# Nanobody mutations against a DUF2249 domain-containing protein from Duganella

Target sequence: MNSALAPGASSRLLDVGGLEPPEPMVRILEALDTLAPPERLRVLIDREPVPLYRILLRNGYQYHSAVTDEQRYQVTIWLADGA

Starting nanobody, numbered sequentially along the chain: QVQLQESGGGLVQAGGSLRLSCAASERLTDDYVVGWFRQGPGKEREFAAAIILEFDVTYYADSVKGRFTISRDNDKNTVYLQMNSLKPDDTAVYYCAASEFHIGRLVVDESNYEYWGQGTQVTVSS

This is the structural model for those sequences.
């Protein structure tokens, strides 16, 4: 499961770098309120948001996390299609 | 099956402070959101504050922002509402409410909360 981005998918960039906790999480949760298939949310964040991952999976989201060239994290988030 | 009990209400002079407590009958996992709602005399019940436990993300109604602080005690299944600079308009029954947190469910909307306490009276005299 290496590539997270499907062909033709649209994405929205959310850069929360430089913000003090808990503001990055506030912004992510706000963005997720309006996220709908096939849109993906690409989050740039200074620290890996590990606590978020369990909540995402429980709420039907999938994610892919990667370290960027600038030693930040890019977390791509999308709603999983119904099985 | 979660039972909530508020305490710490009472009579206080305007400008004073009170700290409300919401004790849960069992440990609230970090999956929960806990909210405080209040109902003043002759008014509809309204949102005051909430905390999403996993992230310590807090929300406040504009009418209380800067005066109230919601927090949790990690060891005691308890959420607190510290109320400072109290005004007569803060007079109300304060209710603690809790539910599992779900993305997309507004924390200000009382219909999203499954468990409710019985309320504690706060009266602020002028």
């Amino acid at each position: 499961m290496n590539s997270a981005l499907a062909p033709g998918a649209s994405s929205r960039l959310l850069d929360v770098g430089g913000l003090e906790p808990p503001e990055p999480m506030v912004r992510i949760l706000e963005a997720l309120d309006t996220l709908a298939p096939p849109e993906r949310l690409r989050v740039l964040i200074d620290r890996e948001p590990v606590p978020l991952y369990r909540i995402l999976l429980r709420n039907g989201y999938q994610y892919h996390s990667a370290v960027t060239d600038e030693q930040r994290y890019q977390v791509t988030i999308w709603l999983a299609d119904g099985a | 099956q979660v039972q909530l009990q508020e305490s710490g209400g009472g009579l206080v002079q305007a400008g004073g402070s009170l700290r409300l407590s919401c004790a849960a009958s069992e440990r609230l996992t970090d999956d929960y959101v806990v909210g405080w709602f209040r109902q003043g005399p002759g008014k509809e019940r309204e949102f005051a504050a909430a905390i999403i436990l996993e992230f310590d993300v807090t929300y406040y109604a504009d009418s209380v922002k800067g005066r109230f602080t919601i927090s949790r005690d990690n060891d005691k299944n308890t959420v607190y509402l510290q109320m400072n600079s109290l005004k007569p308009d803060d007079t109300a029954v304060y209710y603690c409410a809790a539910s599992e947190f779900h993305i997309g469910r507004l924390v200000v909307d009382e219909s999203n909360y499954e468990y409710w306490g019985q309320g504690t009276q706060v009266t602020v005299s002028s």

All structures and binding outcomes here are computed predictions, not measurements.

## Round 1: Phe101→Lys

Phe101→Lys in the binder's CDR3 weakens predicted binding. The phenylalanine lies against target Leu29 and Ile55, with a backbone hydrogen bond to target Arg58, whereas the lysine variant cannot be placed reliably. A charge probably suits this nonpolar patch poorly, and the starting design remains the running best.

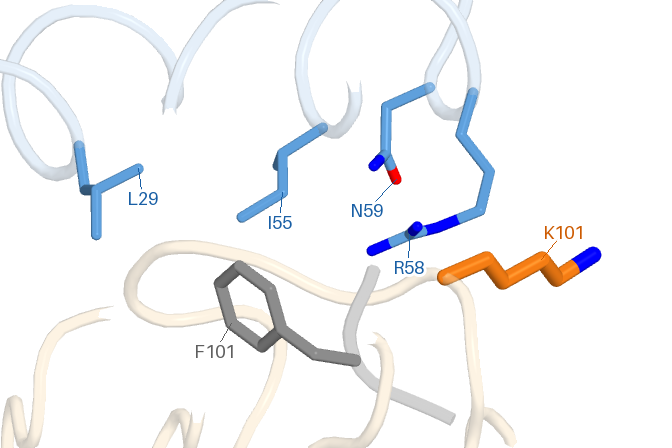
Phe101→Lys, with the old side chain in gray, the new in orange, and target Leu29, Ile55, Arg58 and Asn59 in blue. Only one of the repeated predictions is pictured each time, with dashes for its possible hydrogen bonds; the text follows the consensus of the predictions, so the two can differ.

## Round 2: Leu106→Pro

Leu106→Pro in CDR3 is expected to enhance affinity and is carried forward. Neither residue makes lasting contact with the target in this comparison. Proline restricts the backbone, so it may help hold the loop in a shape suited to binding.

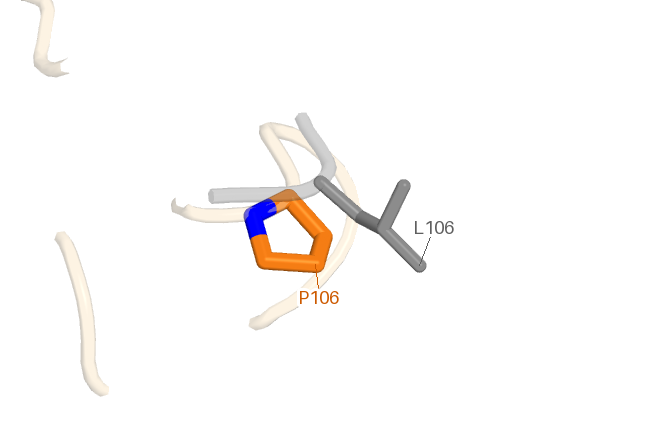
Leu106→Pro, with no target residue near enough to show.

## Round 3: Thr58→Gly, Tyr59→Trp, Phe101→Tyr, His102→Lys

With Thr58→Gly and Tyr59→Trp in CDR2 and Phe101→Tyr and His102→Lys in CDR3, predicted binding is improved, and all four enter the running best.

Binder Tyr59 only grazes target Leu29, while the broader tryptophan covers target Val26 and Leu29. Binder Gly58 brushes target Pro22, Tyr101 retains only the contact with target Ile55, and Lys102 gives up histidine's hydrogen bond to target Asn59. Binder Glu54 also takes over from Asp31 in pairing with target Arg58. The added nonpolar burial is a plausible benefit, but no mutation is tested separately.

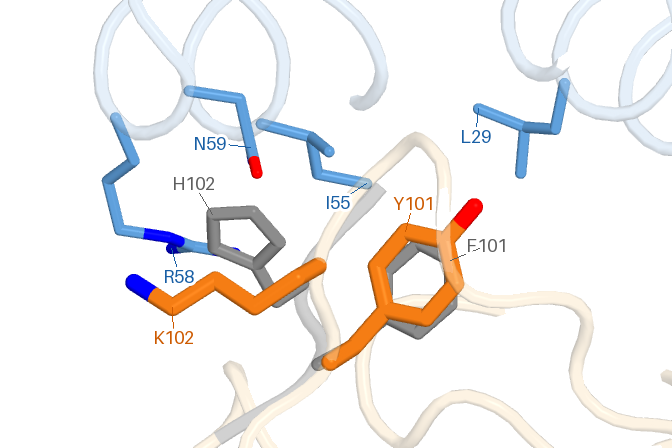
Phe101→Tyr and His102→Lys beside target Leu29, Ile55, Arg58 and Asn59.

## Round 4: Glu54→Met

Glu54→Met in CDR2 is predicted to be deleterious and is dropped. Methionine preserves the packing against target Arg54 and Ile55 but cannot form glutamate's salt bridges to target Arg54 and Arg58. Binder Asp31 picks up these arginines, apparently without making up the loss in this setting.

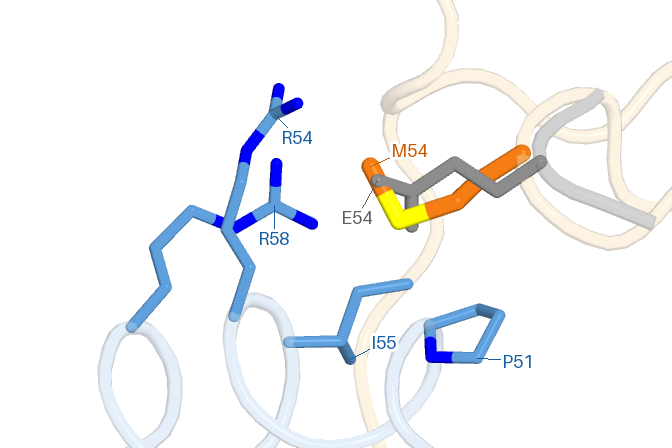
Glu54→Met among target Pro51, Arg54, Ile55 and Arg58.

## Round 5: Glu54→Trp, Phe55→Ile, Pro106→Lys

Combining Glu54→Trp, Phe55→Ile and Pro106→Lys makes predicted binding much weaker, so the running best stands. Tryptophan forfeits the glutamate's salt bridges and occupies the target patch around Met25, Leu29, Pro51 and Ile55, previously covered by binder Phe55. The new isoleucine reaches only target Met25, and lysine, like proline, just skims target Asp33. Any of the three could contribute to the loss.

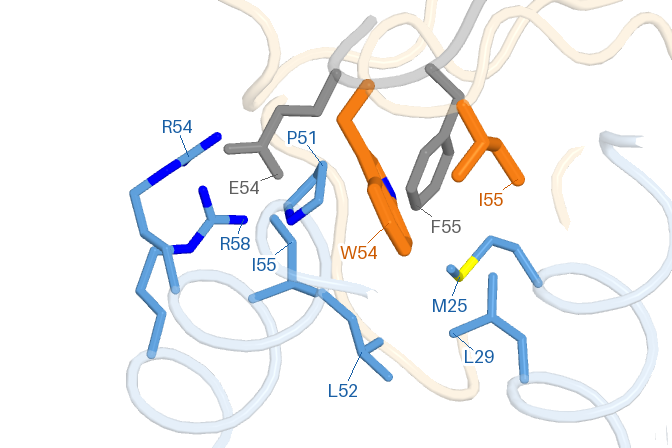
Glu54→Trp and Phe55→Ile near target Met25, Leu29, Pro51, Arg54 and Ile55.

## Round 6: Asp30→Tyr, Tyr101→Glu, Ile103→Val, Gly104→Asn

The variant carrying Asp30→Tyr in CDR1 with Tyr101→Glu, Ile103→Val and Gly104→Asn in CDR3 is expected to be a far weaker binder and is discarded.

It yields no dependable complex, so only the old contacts offer clues. Binder Asp30 is peripheral, but Ile103 nestles among target Leu32, Ile55, Asn59 and Tyr61. Backbone hydrogen bonds link binder Ile103 to target Asn59 and binder Gly104 to target Asp33. A shorter valine, a charge at 101 or a side chain at 104 could each disturb this fit.

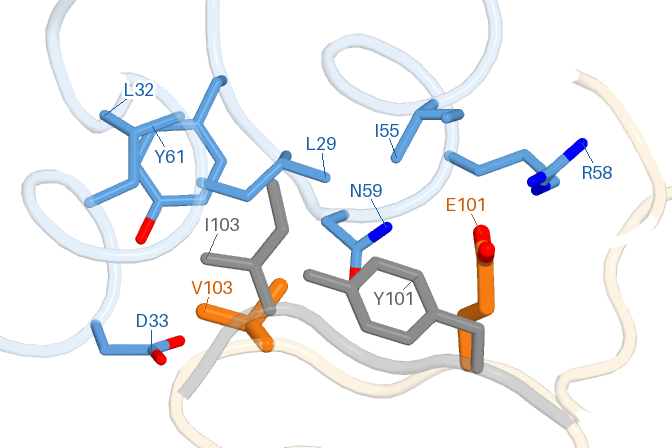
Ile103→Val and Tyr101→Glu laid onto the earlier design's pose, near target Leu29, Leu32, Ile55, Asn59 and Tyr61.

## Round 7: Glu54→Asn, Gly58→Arg, Tyr101→Ile, Gly104→Phe

Together, Glu54→Asn, Gly58→Arg, Tyr101→Ile and Gly104→Phe sharply reduce predicted binding, and none is kept. The binder's placement becomes uncertain. Asparagine removes the charge facing target Arg54 and Arg58, isoleucine replaces the ring on target Ile55, and bulky residues supplant glycines near target Pro22 and Asp33. These effects cannot be separated.

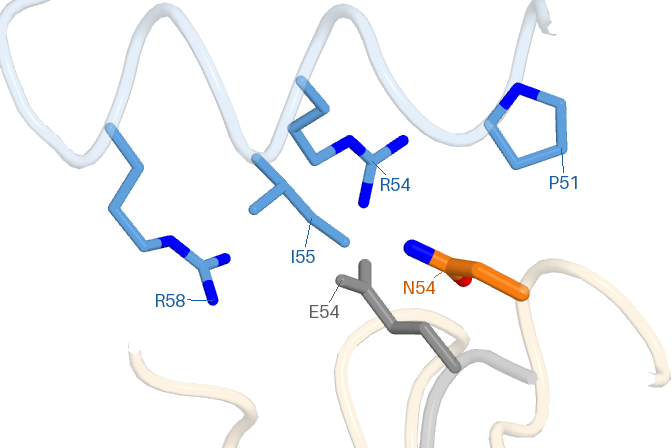
Glu54→Asn with target Pro51, Arg54, Ile55 and Arg58.

## Round 8: Pro106→Lys

On its own, Pro106→Lys is expected to reduce affinity greatly, so proline stays. Both residues make only glancing contact with target Asp33, and lysine forms no salt bridge there. The contacts do not explain the loss, but proline's advantage over both leucine and lysine suggests a role in loop shape. This mutation may also account for much of round 5.

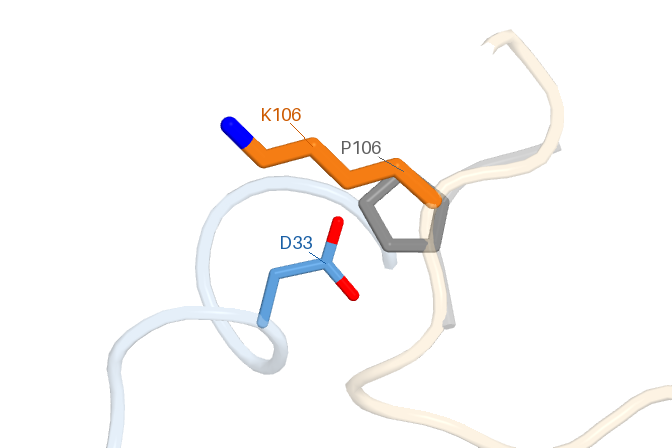
Pro106→Lys next to target Asp33.

## Round 9: Glu54→Asp, Phe55→Met, Gly104→His, Pro106→Val

The set Glu54→Asp, Phe55→Met, Gly104→His and Pro106→Val is predicted to be strongly deleterious and is set aside. No trustworthy binding mode emerges. The CDR2 mutations conserve charge and nonpolar character, so suspicion falls more on CDR3, which loses both glycine's backbone freedom and proline's constraint near target Asp33.

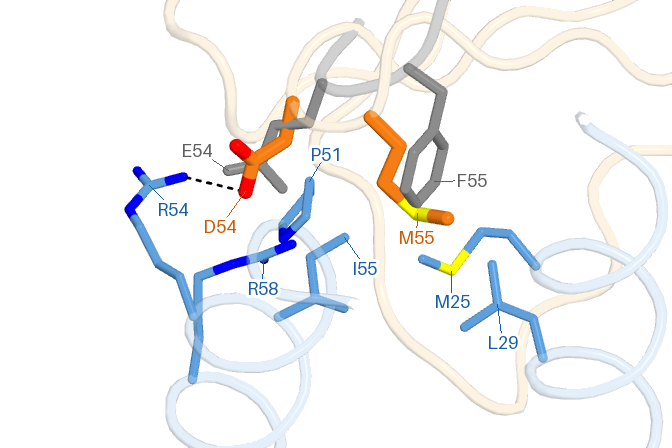
Phe55→Met and Glu54→Asp with target Met25, Leu29, Pro51, Arg54, Ile55 and Arg58.

## Round 10: Phe55→Gly

After Phe55→Gly in CDR2, predicted binding is stronger, giving a new running best. The ring's contacts with target Met25, Leu29, Pro51 and Ile55 dwindle to a light touch on Pro51. However, binder Glu54 now rests against target Pro51, and binder Val57 shifts from target Pro22 to Met25. Removing the ring may let the loop settle more comfortably, outweighing the lost packing.

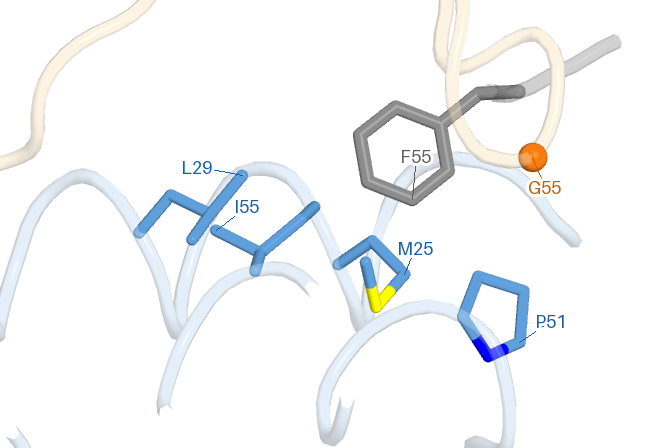
Phe55→Gly facing target Met25, Leu29, Pro51 and Ile55.

## Round 11: Leu53→Phe

Leu53→Phe in CDR2 leaves predicted binding essentially unchanged and is not adopted in this round. Neither side chain consistently engages the target, which may explain the indifference.

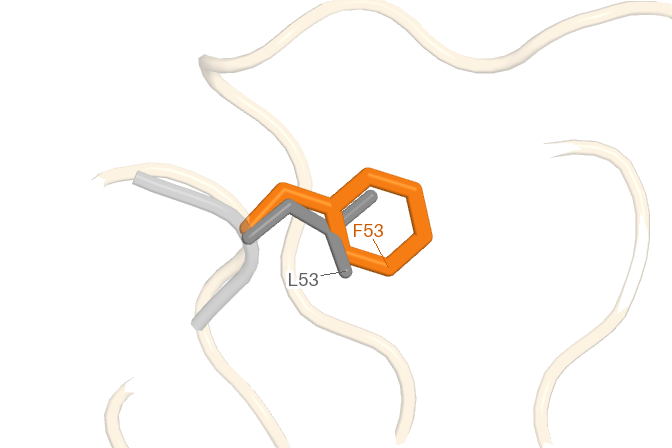
Leu53→Phe, with no target residue within drawing range.

## Round 12: Thr29→Ser

Thr29→Ser in CDR1 is predicted to be about neutral, so threonine remains. Neither residue holds a target contact. Nearby binder Asp31 gains a salt bridge to target Arg58, with no evident benefit.

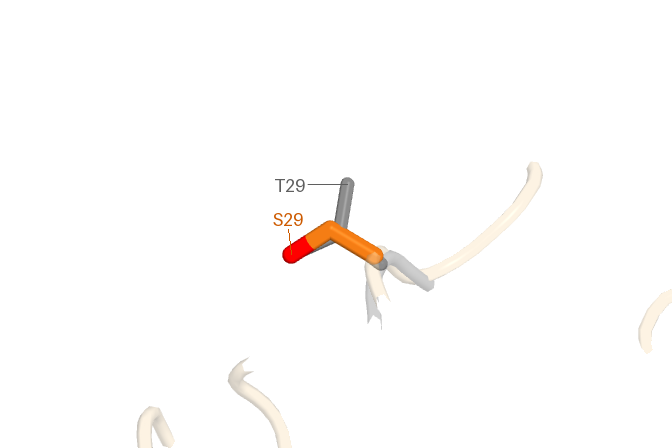
Thr29→Ser, too far from the target for its residues to appear.

## Round 13: Gly58→Ala

With Gly58→Ala, predicted binding is much the same, and glycine is retained. Both residues sit at the fringe of target Pro22 and Val26, where an extra methyl group seems to fit without adding useful packing.

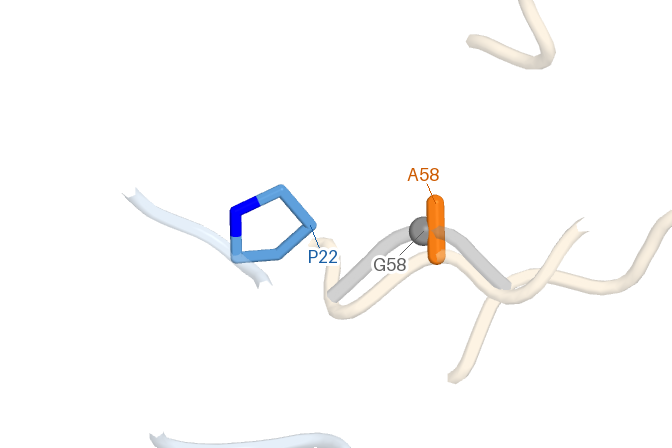
Gly58→Ala near target Pro22.

## Round 14: Glu54→Trp, Gly55→Val, Gly58→Met, Tyr101→Ile

Introducing Glu54→Trp, Gly55→Val, Gly58→Met and Tyr101→Ile leaves predicted binding far weaker, and the running best holds. The complex cannot be modelled with confidence. Possible causes include crowding in CDR2, lost salt bridges to target Arg54 and Arg58, and removal of the ring beside target Ile55.

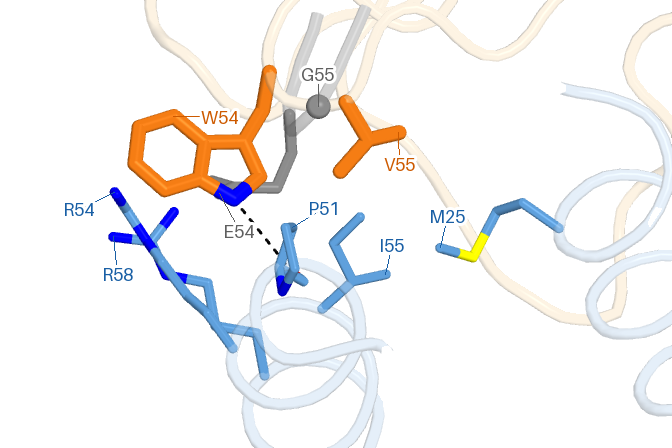
Glu54→Trp and Gly55→Val with target Met25, Pro51, Arg54, Ile55 and Arg58.

## Round 15: Gly55→Ala

Gly55→Ala is expected to have little effect on affinity and is not carried forward. Alanine grazes target Ile55 as well as Pro51, while binder Glu54 loses its packing against that proline. Either small residue appears acceptable here.

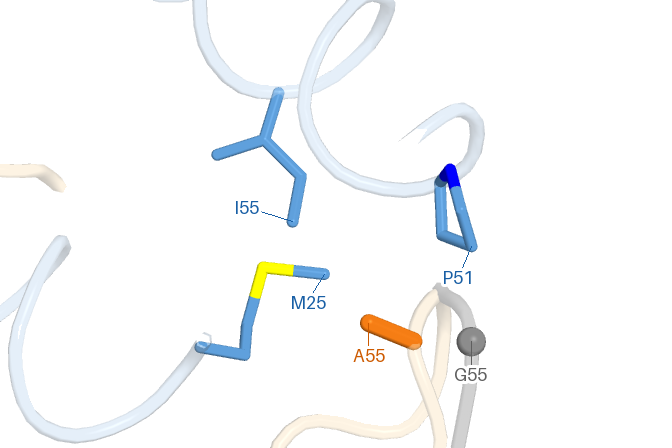
Gly55→Ala beside target Met25, Pro51 and Ile55.

## Round 16: Leu53→Phe, Glu54→Met, Val108→Pro

Leu53→Phe and Glu54→Met, joined by Val108→Pro in CDR3, improve predicted binding, and all three are kept.

Binder Met54 lies along target Arg54, Ile55 and Arg58. The salt bridges pass to CDR1, where Asp30 pairs with target Arg54 and Asp31 with target Arg58. Framework Lys65 gains one with target Glu23, while binder Trp59 loses a hydrogen bond to target Glu30 and binder Tyr101 its packing against target Ile55.

Binder positions 53 and 108 make no persistent target contact. Since Leu53→Phe alone is predicted to be neutral and Glu54→Met deleterious, the gain may reflect loop stiffening by Pro108, or a better setting for methionine now that Gly55 adjoins it. Neither possibility is isolated.

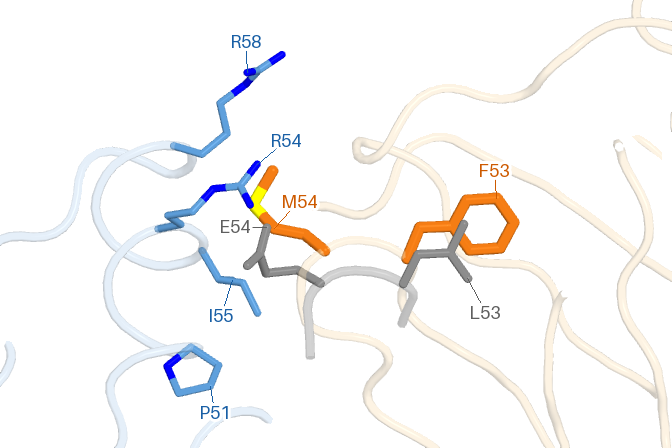
Glu54→Met and Leu53→Phe with target Pro51, Arg54, Ile55 and Arg58.

## What this target wants from a binder

The round 16 design is the best overall and is expected to be a far stronger binder than the starting nanobody.

Final sequence: QVQLQESGGGLVQAGGSLRLSCAASERLTDDYVVGWFRQGPGKEREFAAAIIFMGDVGWYADSVKGRFTISRDNDKNTVYLQMNSLKPDDTAVYYCAASEYKIGRPVPDESNYEYWGQGTQVTVSS

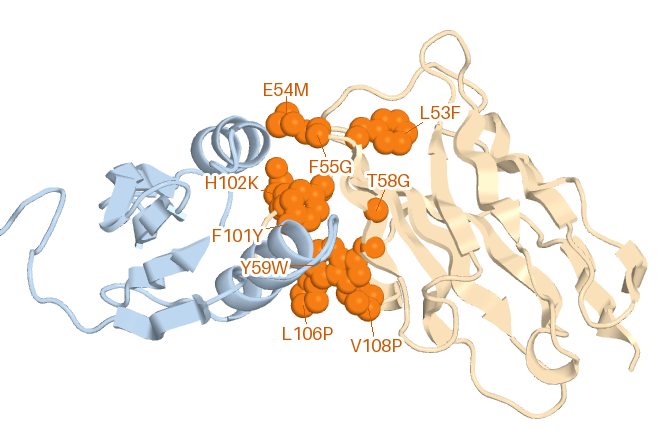
The final complex, with the target pale blue, the binder pale orange and side chains that differ from the start as orange spheres.

The predictions favor nonpolar contact with the target's helices: binder Ile103 among target Leu29, Leu32, Ile55, Asn59 and the strand residue Tyr61; binder Trp59 across target Val26, Leu29 and Glu30; and binder Val57 on target Met25. Backbone hydrogen bonds tie binder Ile103 and Gly104 to target Asn59 and Asp33. Target Arg54 and Arg58 suit acidic partners, either binder Glu54 or, alongside Met54, Asp30 and Asp31, while target Glu23 pairs with binder Lys65.

Within the binder's loops, the predictions favor proline at 106, a small residue at 55 and an aromatic ring at 101, although that ring's direct packing fades in the final model. They argue against lysine at 101 or 106. Replacing Gly104 also looks risky, though that evidence comes only from combined mutations.